# Nanobody swaps against an EVE domain-containing protein

The nanobody covers a mixed surface on an EVE domain-containing protein from a Dehalococcoidia bacterium: part of a helix, neighboring strands and a stretch of loop. All complexes described here are models, and the binding outcomes are predictions drawn from them rather than measurements.

Target sequence: MPRNYWMMITNLENFRVTRDLGFTVQGLNAHLQRKAQRIEPGDRILYYIGGKRYFAATATATSRYAEDPAPVWKKEGNNSPWAFKVNIQSQYILDENEFIDACQLAPRLEYVRKWAPEDWYIAFAQSKLHLLPKKDFMLIEEEIRKIRANGNGTKRRPKSHGAHRRRTGQPSG

Starting nanobody: EVQLVESGGGVVQPGGSLRLSCVASRISVKDFASAWYRQTPGNQRDWLATILRSGSTKYADSVKGRFTVSRDNAKNTVYLQMNSLRPEDTALYYCRDAAGQYWGQGTLVTVSS

Predicted structure:
Amino acid sequence: MPRNYWMMITNLENFRVTRDLGFTVQGLNAHLQRKAQRIEPGDRILYYIGGKRYFAATATATSRYAEDPAPVWKKEGNNSPWAFKVNIQSQYILDENEFIDACQLAPRLEYVRKWAPEDWYIAFAQSKLHLLPKKDFMLIEEEIRKIRANGNGTKRRPKSHGAHRRRTGQPSG
Amino acid sequence: EVQLVESGGGVVQPGGSLRLSCVASRISVKDFASAWYRQTPGNQRDWLATILRSGSTKYADSVKGRFTVSRDNAKNTVYLQMNSLRPEDTALYYCRDAAGQYWGQGTLVTVSS
């Protein structure tokens, strides 16, 4: 069955809410209803932290959308009610000091190939929820997986530590 | 099978207090966010409170300051402490996980003079 690969733009505060919920559910604003209707179980989701320009996590949708107006996520803008939710299961969740600078990966992505380098951030943030090419999703997820695999190894040295991971050269933009 | 069982409901006078319990089996309450809802006849369910995995809590304005959600991981139980109860708090109270995958059957709270 074909599946879609989505980018979800969030802010850091609401990413923390989703993580603190257990990464089992993601709220969607009412204005995203048309796109929420297109999400099917098995679709993949890449989390992008807007403003900060980080790739943070991957998940899989485990349900279609449903109405649930519980206001657990913080408002974005003046009147952006959280009208819908989709159930999810995380694949990889980076710690905040492990988030990948999206501009470091941008030269490798088909998605932004036609953009000038100073404009790559615009392509990433074009809408709160939008489709990605499968190849780009898989490339980004593999870089996330590499960081998580290194973080799950032996605890012989400090792990909160982007400096150490940068010294290993993974992932590189 | 995964079960959530609410208890602690009953009849209480206005101004009184009750503590509701939600005991989980076959899942651990430390691993997911839990929420309390209530429903009156003929109305939609109202969200009341959520406790996140970190222990952070969020409340509806109608109950803030009067209700407290908490969790005891050793007893695999989520609680709703309800103080300063009012007749309009009369409802069937439910617990659920935040994703809505598991619901309890509800426990009835009646506040009457």

Numbering runs sequentially along each chain, without an antibody scheme. The target's helix presents R19, D20 and L21, its strands V25, K85 and N87, and its loops G22, T24, D68, A70, P71, V72 and K74. Each variant is built on and compared with the parent sequence, meaning the best design up to that point.

## R53→Y and S54→F

In the binder's CDR2, R53 hydrogen-bonds to the backbone of target R19 and D20 and rests against D20, L21 and G22, while S54 hydrogen-bonds to D20. Consider making both aromatic. Relative to the parent sequence, predicted affinity is lowered. No reliable binding pose emerges. Phenylalanine lacks serine's hydroxyl and both rings may crowd the helix, though their effects cannot be separated.

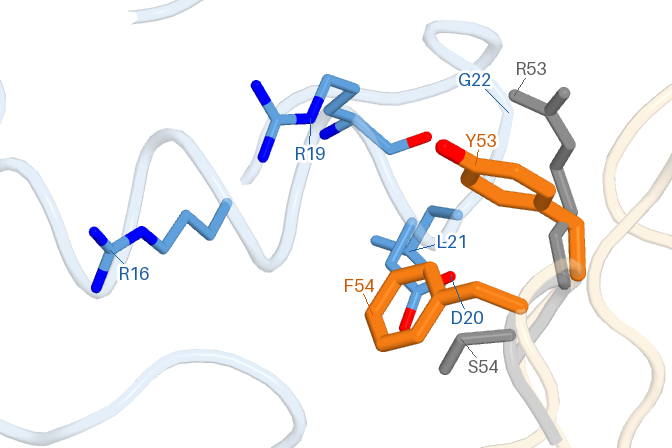
R53→Y and S54→F laid onto the earlier pose near target R19, D20 and L21, with old side chains gray, new ones orange and target residues blue. Only one of the repeated predictions is pictured each time, with dashes for its possible hydrogen bonds; some don't hold up in repeat predictions, and the text doesn't count them.

## R96→Q

Binder R96, in CDR3, forms a salt bridge with target D68 and lies near the like charge of K85. If glutamine is introduced, binding is expected to weaken. The model finds no dependable pose, suggesting that the salt bridge is worth more than relief from the nearby positive charge.

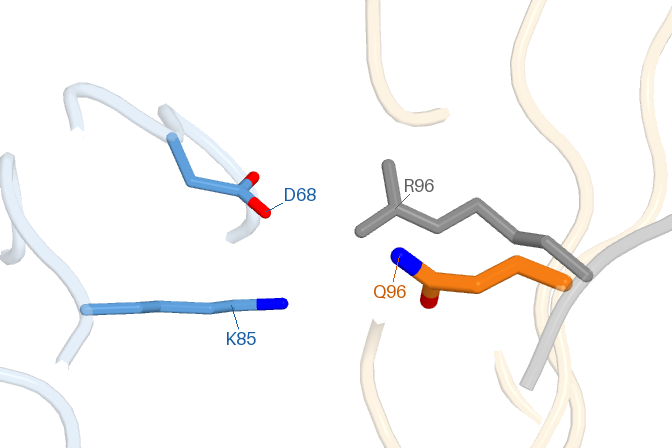
R96→Q beside target D68 and K85.

## R53→N and S54→R

These swaps replace the binder's R53 and S54, both hydrogen-bonded to the target helix at D20. With them in place, the binder plausibly binds worse in the prediction, and its placement is uncertain. Arginine could in principle pair with D20, but may be too long to serve where serine sits.

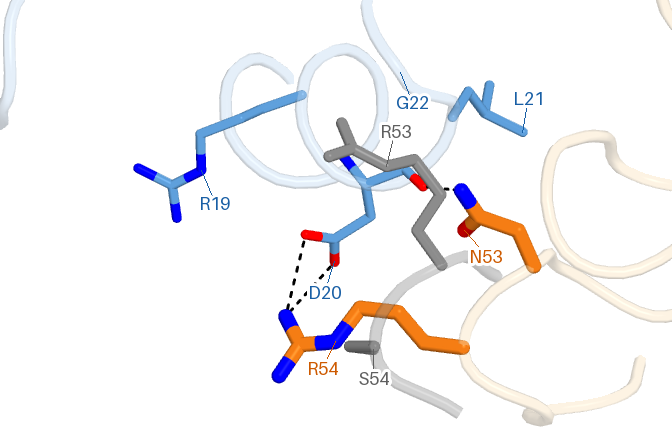
R53→N and S54→R near target R19, D20, L21 and G22.

## S54→R and K58→I

Binder S54 hydrogen-bonds to target D20, and K58, also in CDR2, lies against target V72 near the positive K74. Against the parent sequence, this variant loses on predicted affinity. It has no convincing pose. Every variant so far that removes S54 has fared poorly, which hints that the serine matters, although none changes it alone.

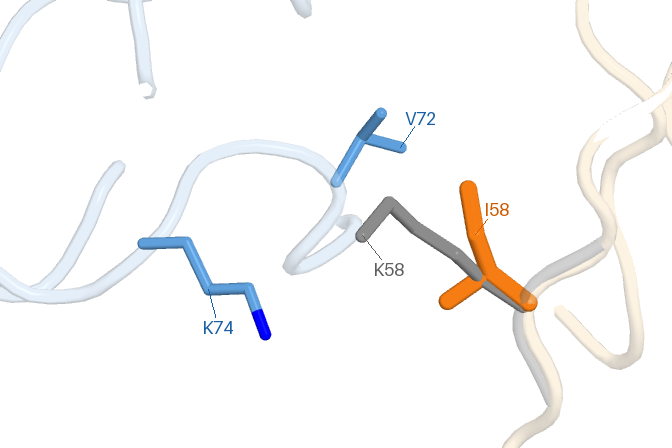
K58→I laid onto the earlier pose, with target V72 and K74.

## L52→M and A99→P

The binder's L52, in CDR2, contacts target D20 and L21. Its A99, in CDR3, touches target T24 and hydrogen-bonds through its backbone to K85 and N87. The double mutant should, by prediction, bind more avidly than the parent sequence, and it becomes the new parent.

The pose shifts. M52 also reaches target V72, P99 keeps the backbone bond to N87, binder F32 meets target T24, and binder R96 moves away from target K85. Methionine's reach or proline's stiffening of the loop could be responsible.

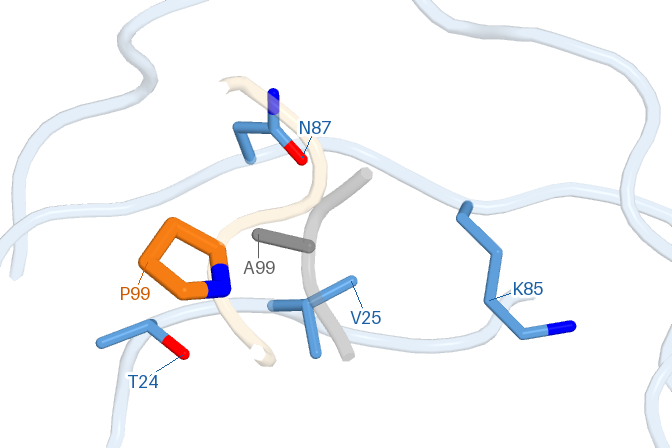
A99→P among target T24, V25, K85 and N87.

## R96→Y

Consider tyrosine in place of binder R96, the salt-bridge partner of target D68. Computed affinity falls relative to the parent sequence, and no trustworthy pose is found. Two quite different neutral replacements now point to a need for the positive charge.

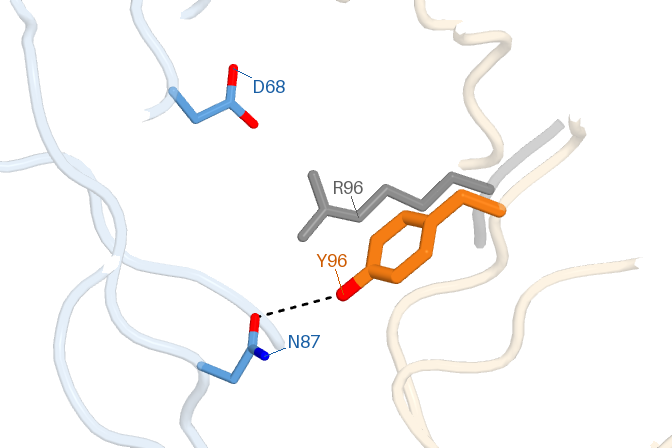
R96→Y with target D68 and N87.

## R53→L

Binder R53 hydrogen-bonds to the backbone of target R19, and both rests against D20 and bonds to it backbone to backbone. If leucine is introduced, binding is predicted to improve greatly. The swap is carried forward.

In a shifted pose, L53 keeps the backbone pairing, bonds further to target D20 through its own backbone, and nestles against D20, L21 and G22. The R19 bond disappears, as do binder F32's contact with target T24 and a backbone bond from binder A33 to target L21. A compact nonpolar side chain probably lets CDR2 seat more snugly on the helix.

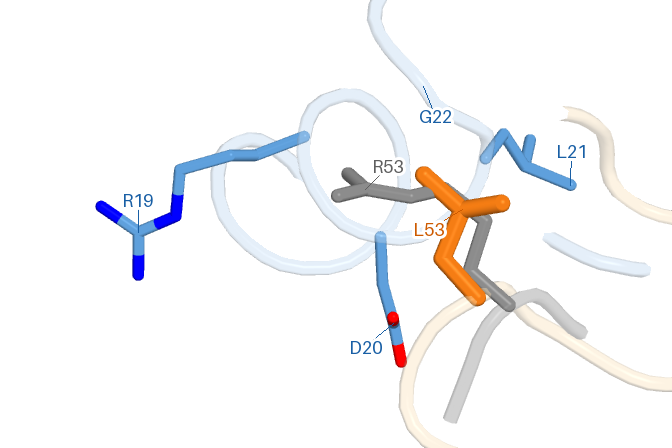
R53→L against target R19, D20, L21 and G22.

## S56→R and Q101→R

Binder S56, in CDR2, only grazes target D20, and Q101, in CDR3, only grazes target N87. With arginine at both, the modeled binder plausibly binds better, and this variant becomes the parent sequence.

R56 remains at the fringe of target D20, R101 brushes T24 and N87, and binder M52 loses touch with target L21. These contacts explain little, though positive charge near D20 may help.

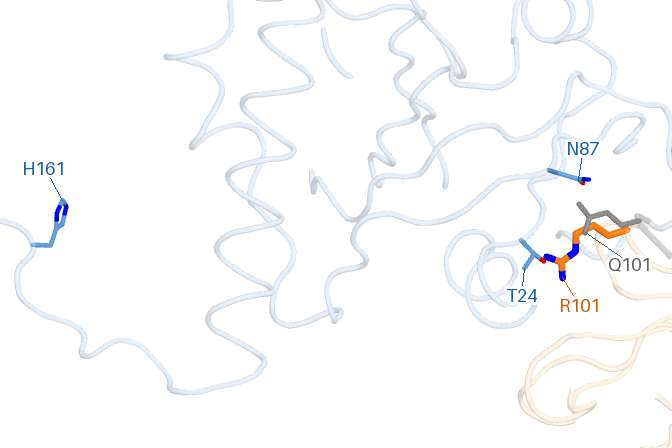
Q101→R near target T24 and N87.

## K58→R and P99→E

Binder K58 leans on target V72, while P99 sits against target T24 and N87, with a backbone bond to N87. Against the parent sequence, this variant loses heavily on predicted affinity. No credible pose remains. Trading a rigid ring for a flexible acid is the more drastic swap, but the arginine may contribute.

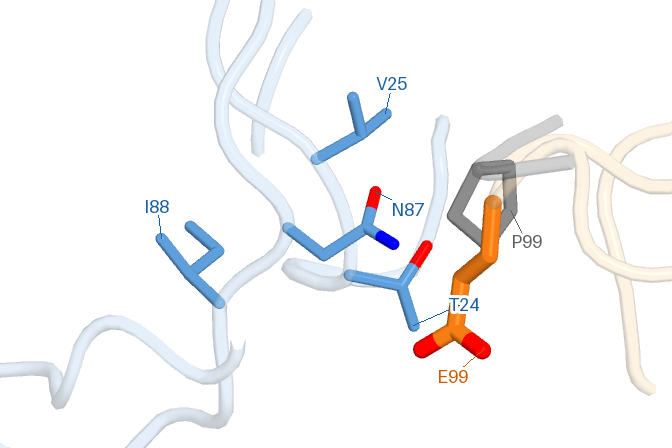
P99→E with target T24, V25 and N87.

## A33→F

Binder A33, in CDR1, touches target L21. The phenylalanine mutant is expected to bind far less avidly than the parent sequence. The ring reaches both L21 and V25 on the target, but the pose shifts. Despite the added nonpolar contact, its bulk probably pushes the binder out of a better fit.

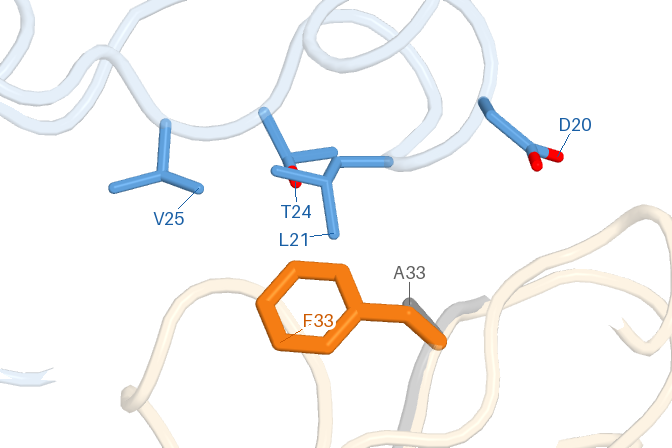
A33→F near target L21, T24 and V25.

## A33→W and T50→Y

Consider enlarging both binder A33, which meets target L21, and CDR2 residue T50, which meets target V72. Predicted affinity drops sharply relative to the parent sequence. The model cannot place the binder with confidence, consistent with limited room at position 33, though tyrosine may add to the crowding.

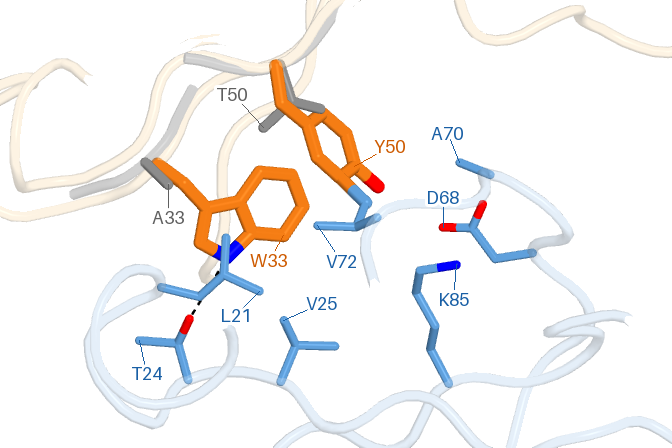
A33→W and T50→Y with target L21, V25, D68 and V72.

## A98→L

Binder A98, in CDR3, lies just within reach of target L21, T24, V25 and K85. If leucine is introduced, computed binding weakens greatly. L98 merely skims L21 and V25, and binder R96 is no longer close to target K85. The larger side chain gains no firm contact and may disturb the loop.

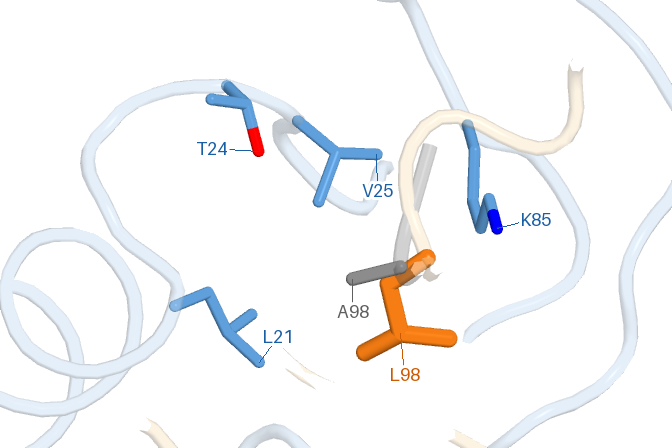
A98→L among target L21, T24, V25 and K85.

## L53→V and A98→Q

Binder L53 lies against target D20 and G22 and bonds to D20 through its backbone, while A98 lightly touches target L21, T24, V25 and K85. With both swaps in place, the binder plausibly binds worse in the model.

V53 keeps the backbone pairing and contact with target D20, but loses the further bond and the G22 contact. Q98 settles against target L21 and V25, and binder M52 regains L21. Valine may be too short, or position 98 may again resist enlargement.

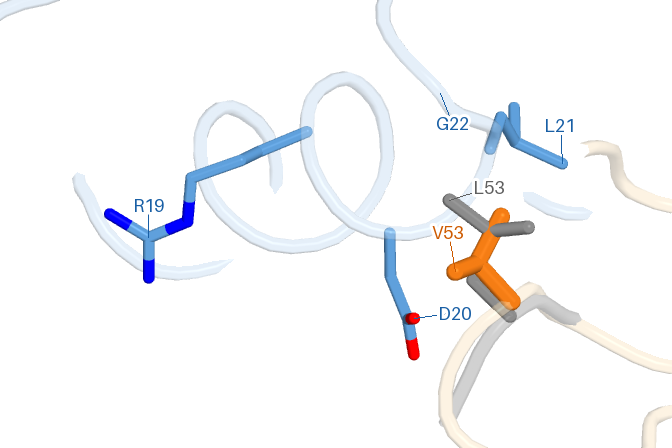
L53→V beside target D20, L21 and G22.

## S54→G and R56→Y

Binder S54 bonds to target D20 through both backbone and side chain, and R56 is at the edge of the same aspartate. Against the parent sequence, this variant loses by a wide margin on predicted affinity. No reliable pose appears. Removing a hydroxyl and a positive charge together likely leaves D20 short of partners.

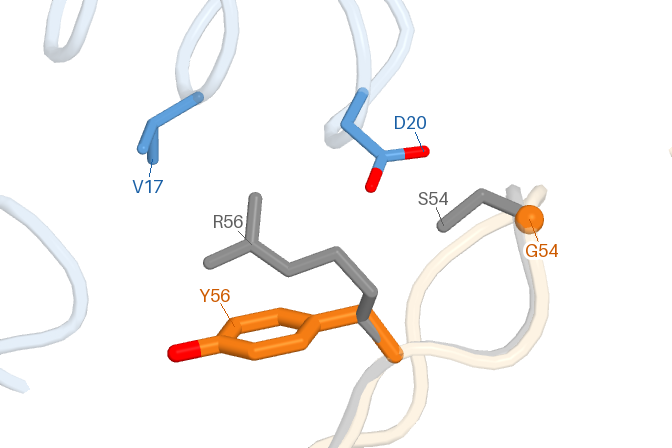
S54→G and R56→Y laid onto the earlier pose, near target V17 and D20.

## A33→F and R56→K

Binder A33 contacts target L21, and R56 brushes target D20. This mutant is predicted to bind much less avidly than the parent sequence.

F33 again reaches target V25 and the pose shifts, while K56 stays marginal. Binder F32 and A98 now meet target T24, but P99 loses both its T24 contact and its backbone bond to N87. Since A33→F alone does similar harm, the ring is the likely cause.

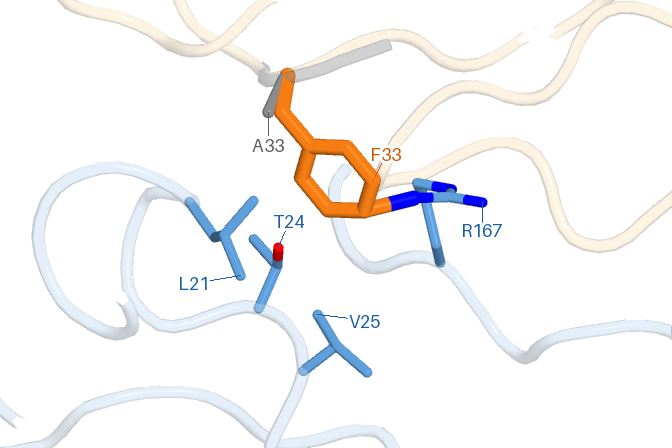
A33→F, with the old binder laid onto the new pose, near target L21, T24 and V25.

## L53→G

Consider removing the side chain of binder L53, which lies against target D20 and G22 while its backbone bonds to D20. Modeled affinity falls far below that of the parent sequence, and the pose becomes uncertain. Glycine could still offer backbone bonds, so leucine probably supplies packing and restraint that hold them in place.

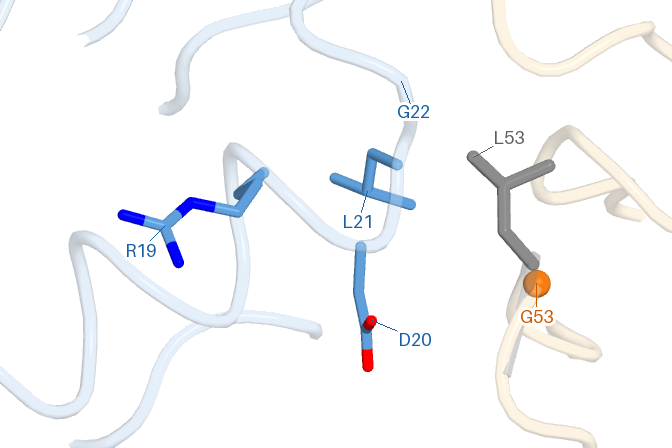
L53→G near target R19, D20, L21 and G22.

## P99→V

Binder P99 contacts target T24 and N87, with a backbone bond to N87. If valine is introduced, binding is expected to weaken greatly. V99 keeps the bond and the T24 contact but no longer rests against N87, and binder F32 meets target T24. So modest a change in contacts suggests that proline's hold on the loop's shape matters.

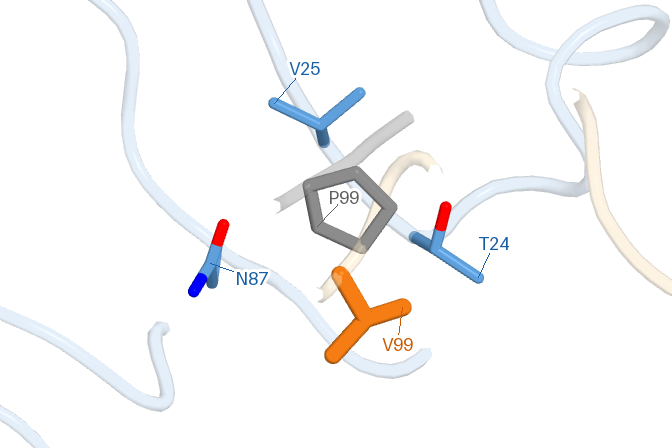
P99→V with target T24, V25 and N87.

## F32→I

Binder F32, in CDR1, has no persistent contact with the target in the parent sequence. With isoleucine in place, the binder plausibly binds better in the prediction, and the swap is kept. I32 has no lasting contact either, so the contacts do not explain the gain. An indirect effect on loop shape is possible.

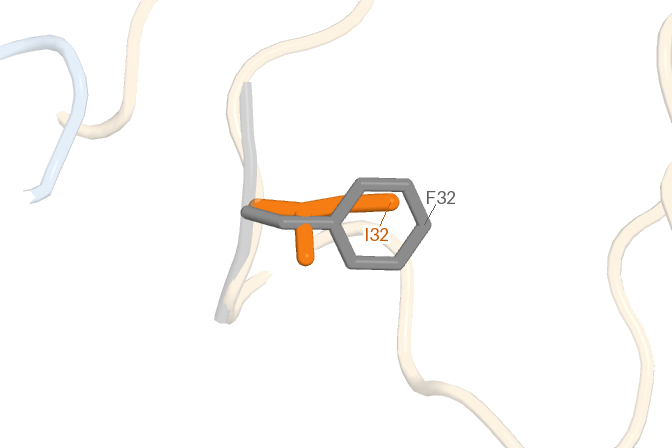
F32→I, with no target residue close enough to be drawn.

## The resulting design

The best design overall carries F32→I, L52→M, R53→L, S56→R, A99→P and Q101→R. It is predicted to bind far better than the starting nanobody, with a confidently modeled interface in which binder R56 forms a salt bridge with target D20.

Final nanobody: EVQLVESGGGVVQPGGSLRLSCVASRISVKDIASAWYRQTPGNQRDWLATIMLSGRTKYADSVKGRFTVSRDNAKNTVYLQMNSLRPEDTALYYCRDAPGRYWGQGTLVTVSS

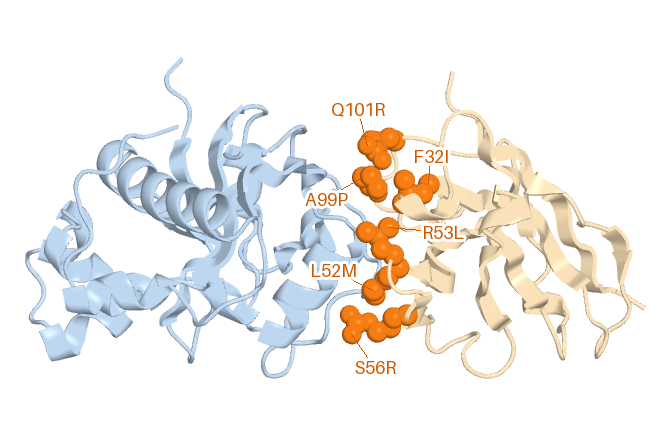
The final complex, with the target pale blue, the binder pale orange and side chains that differ from the start as orange spheres.

## What this target wants from a binder

The predictions favor a binder that engages both target aspartates. At D20, that means leucine at binder position 53 for packing and backbone bonding, a small hydrogen-bonding serine at 54, and M52 and R56 alongside. Only the leucine is supported by swaps made alone. At D68, it means arginine at binder position 96, even with target K85 nearby.

Proline at binder position 99 suits target T24 and N87, and small alanines at 33 and 98 suit the patch around target L21 and V25. Away from direct contact, isoleucine is preferred to phenylalanine at binder position 32. Framework residues Y37, bonded to target D68, and W47, against target A70, P71 and V72, complete the interface but are untested.

The models argue against adding bulk at binder positions 33 or 98, neutralizing 96, shrinking L53, or giving up S54 or P99. On this surface, an extra contact does not by itself bring better predicted binding.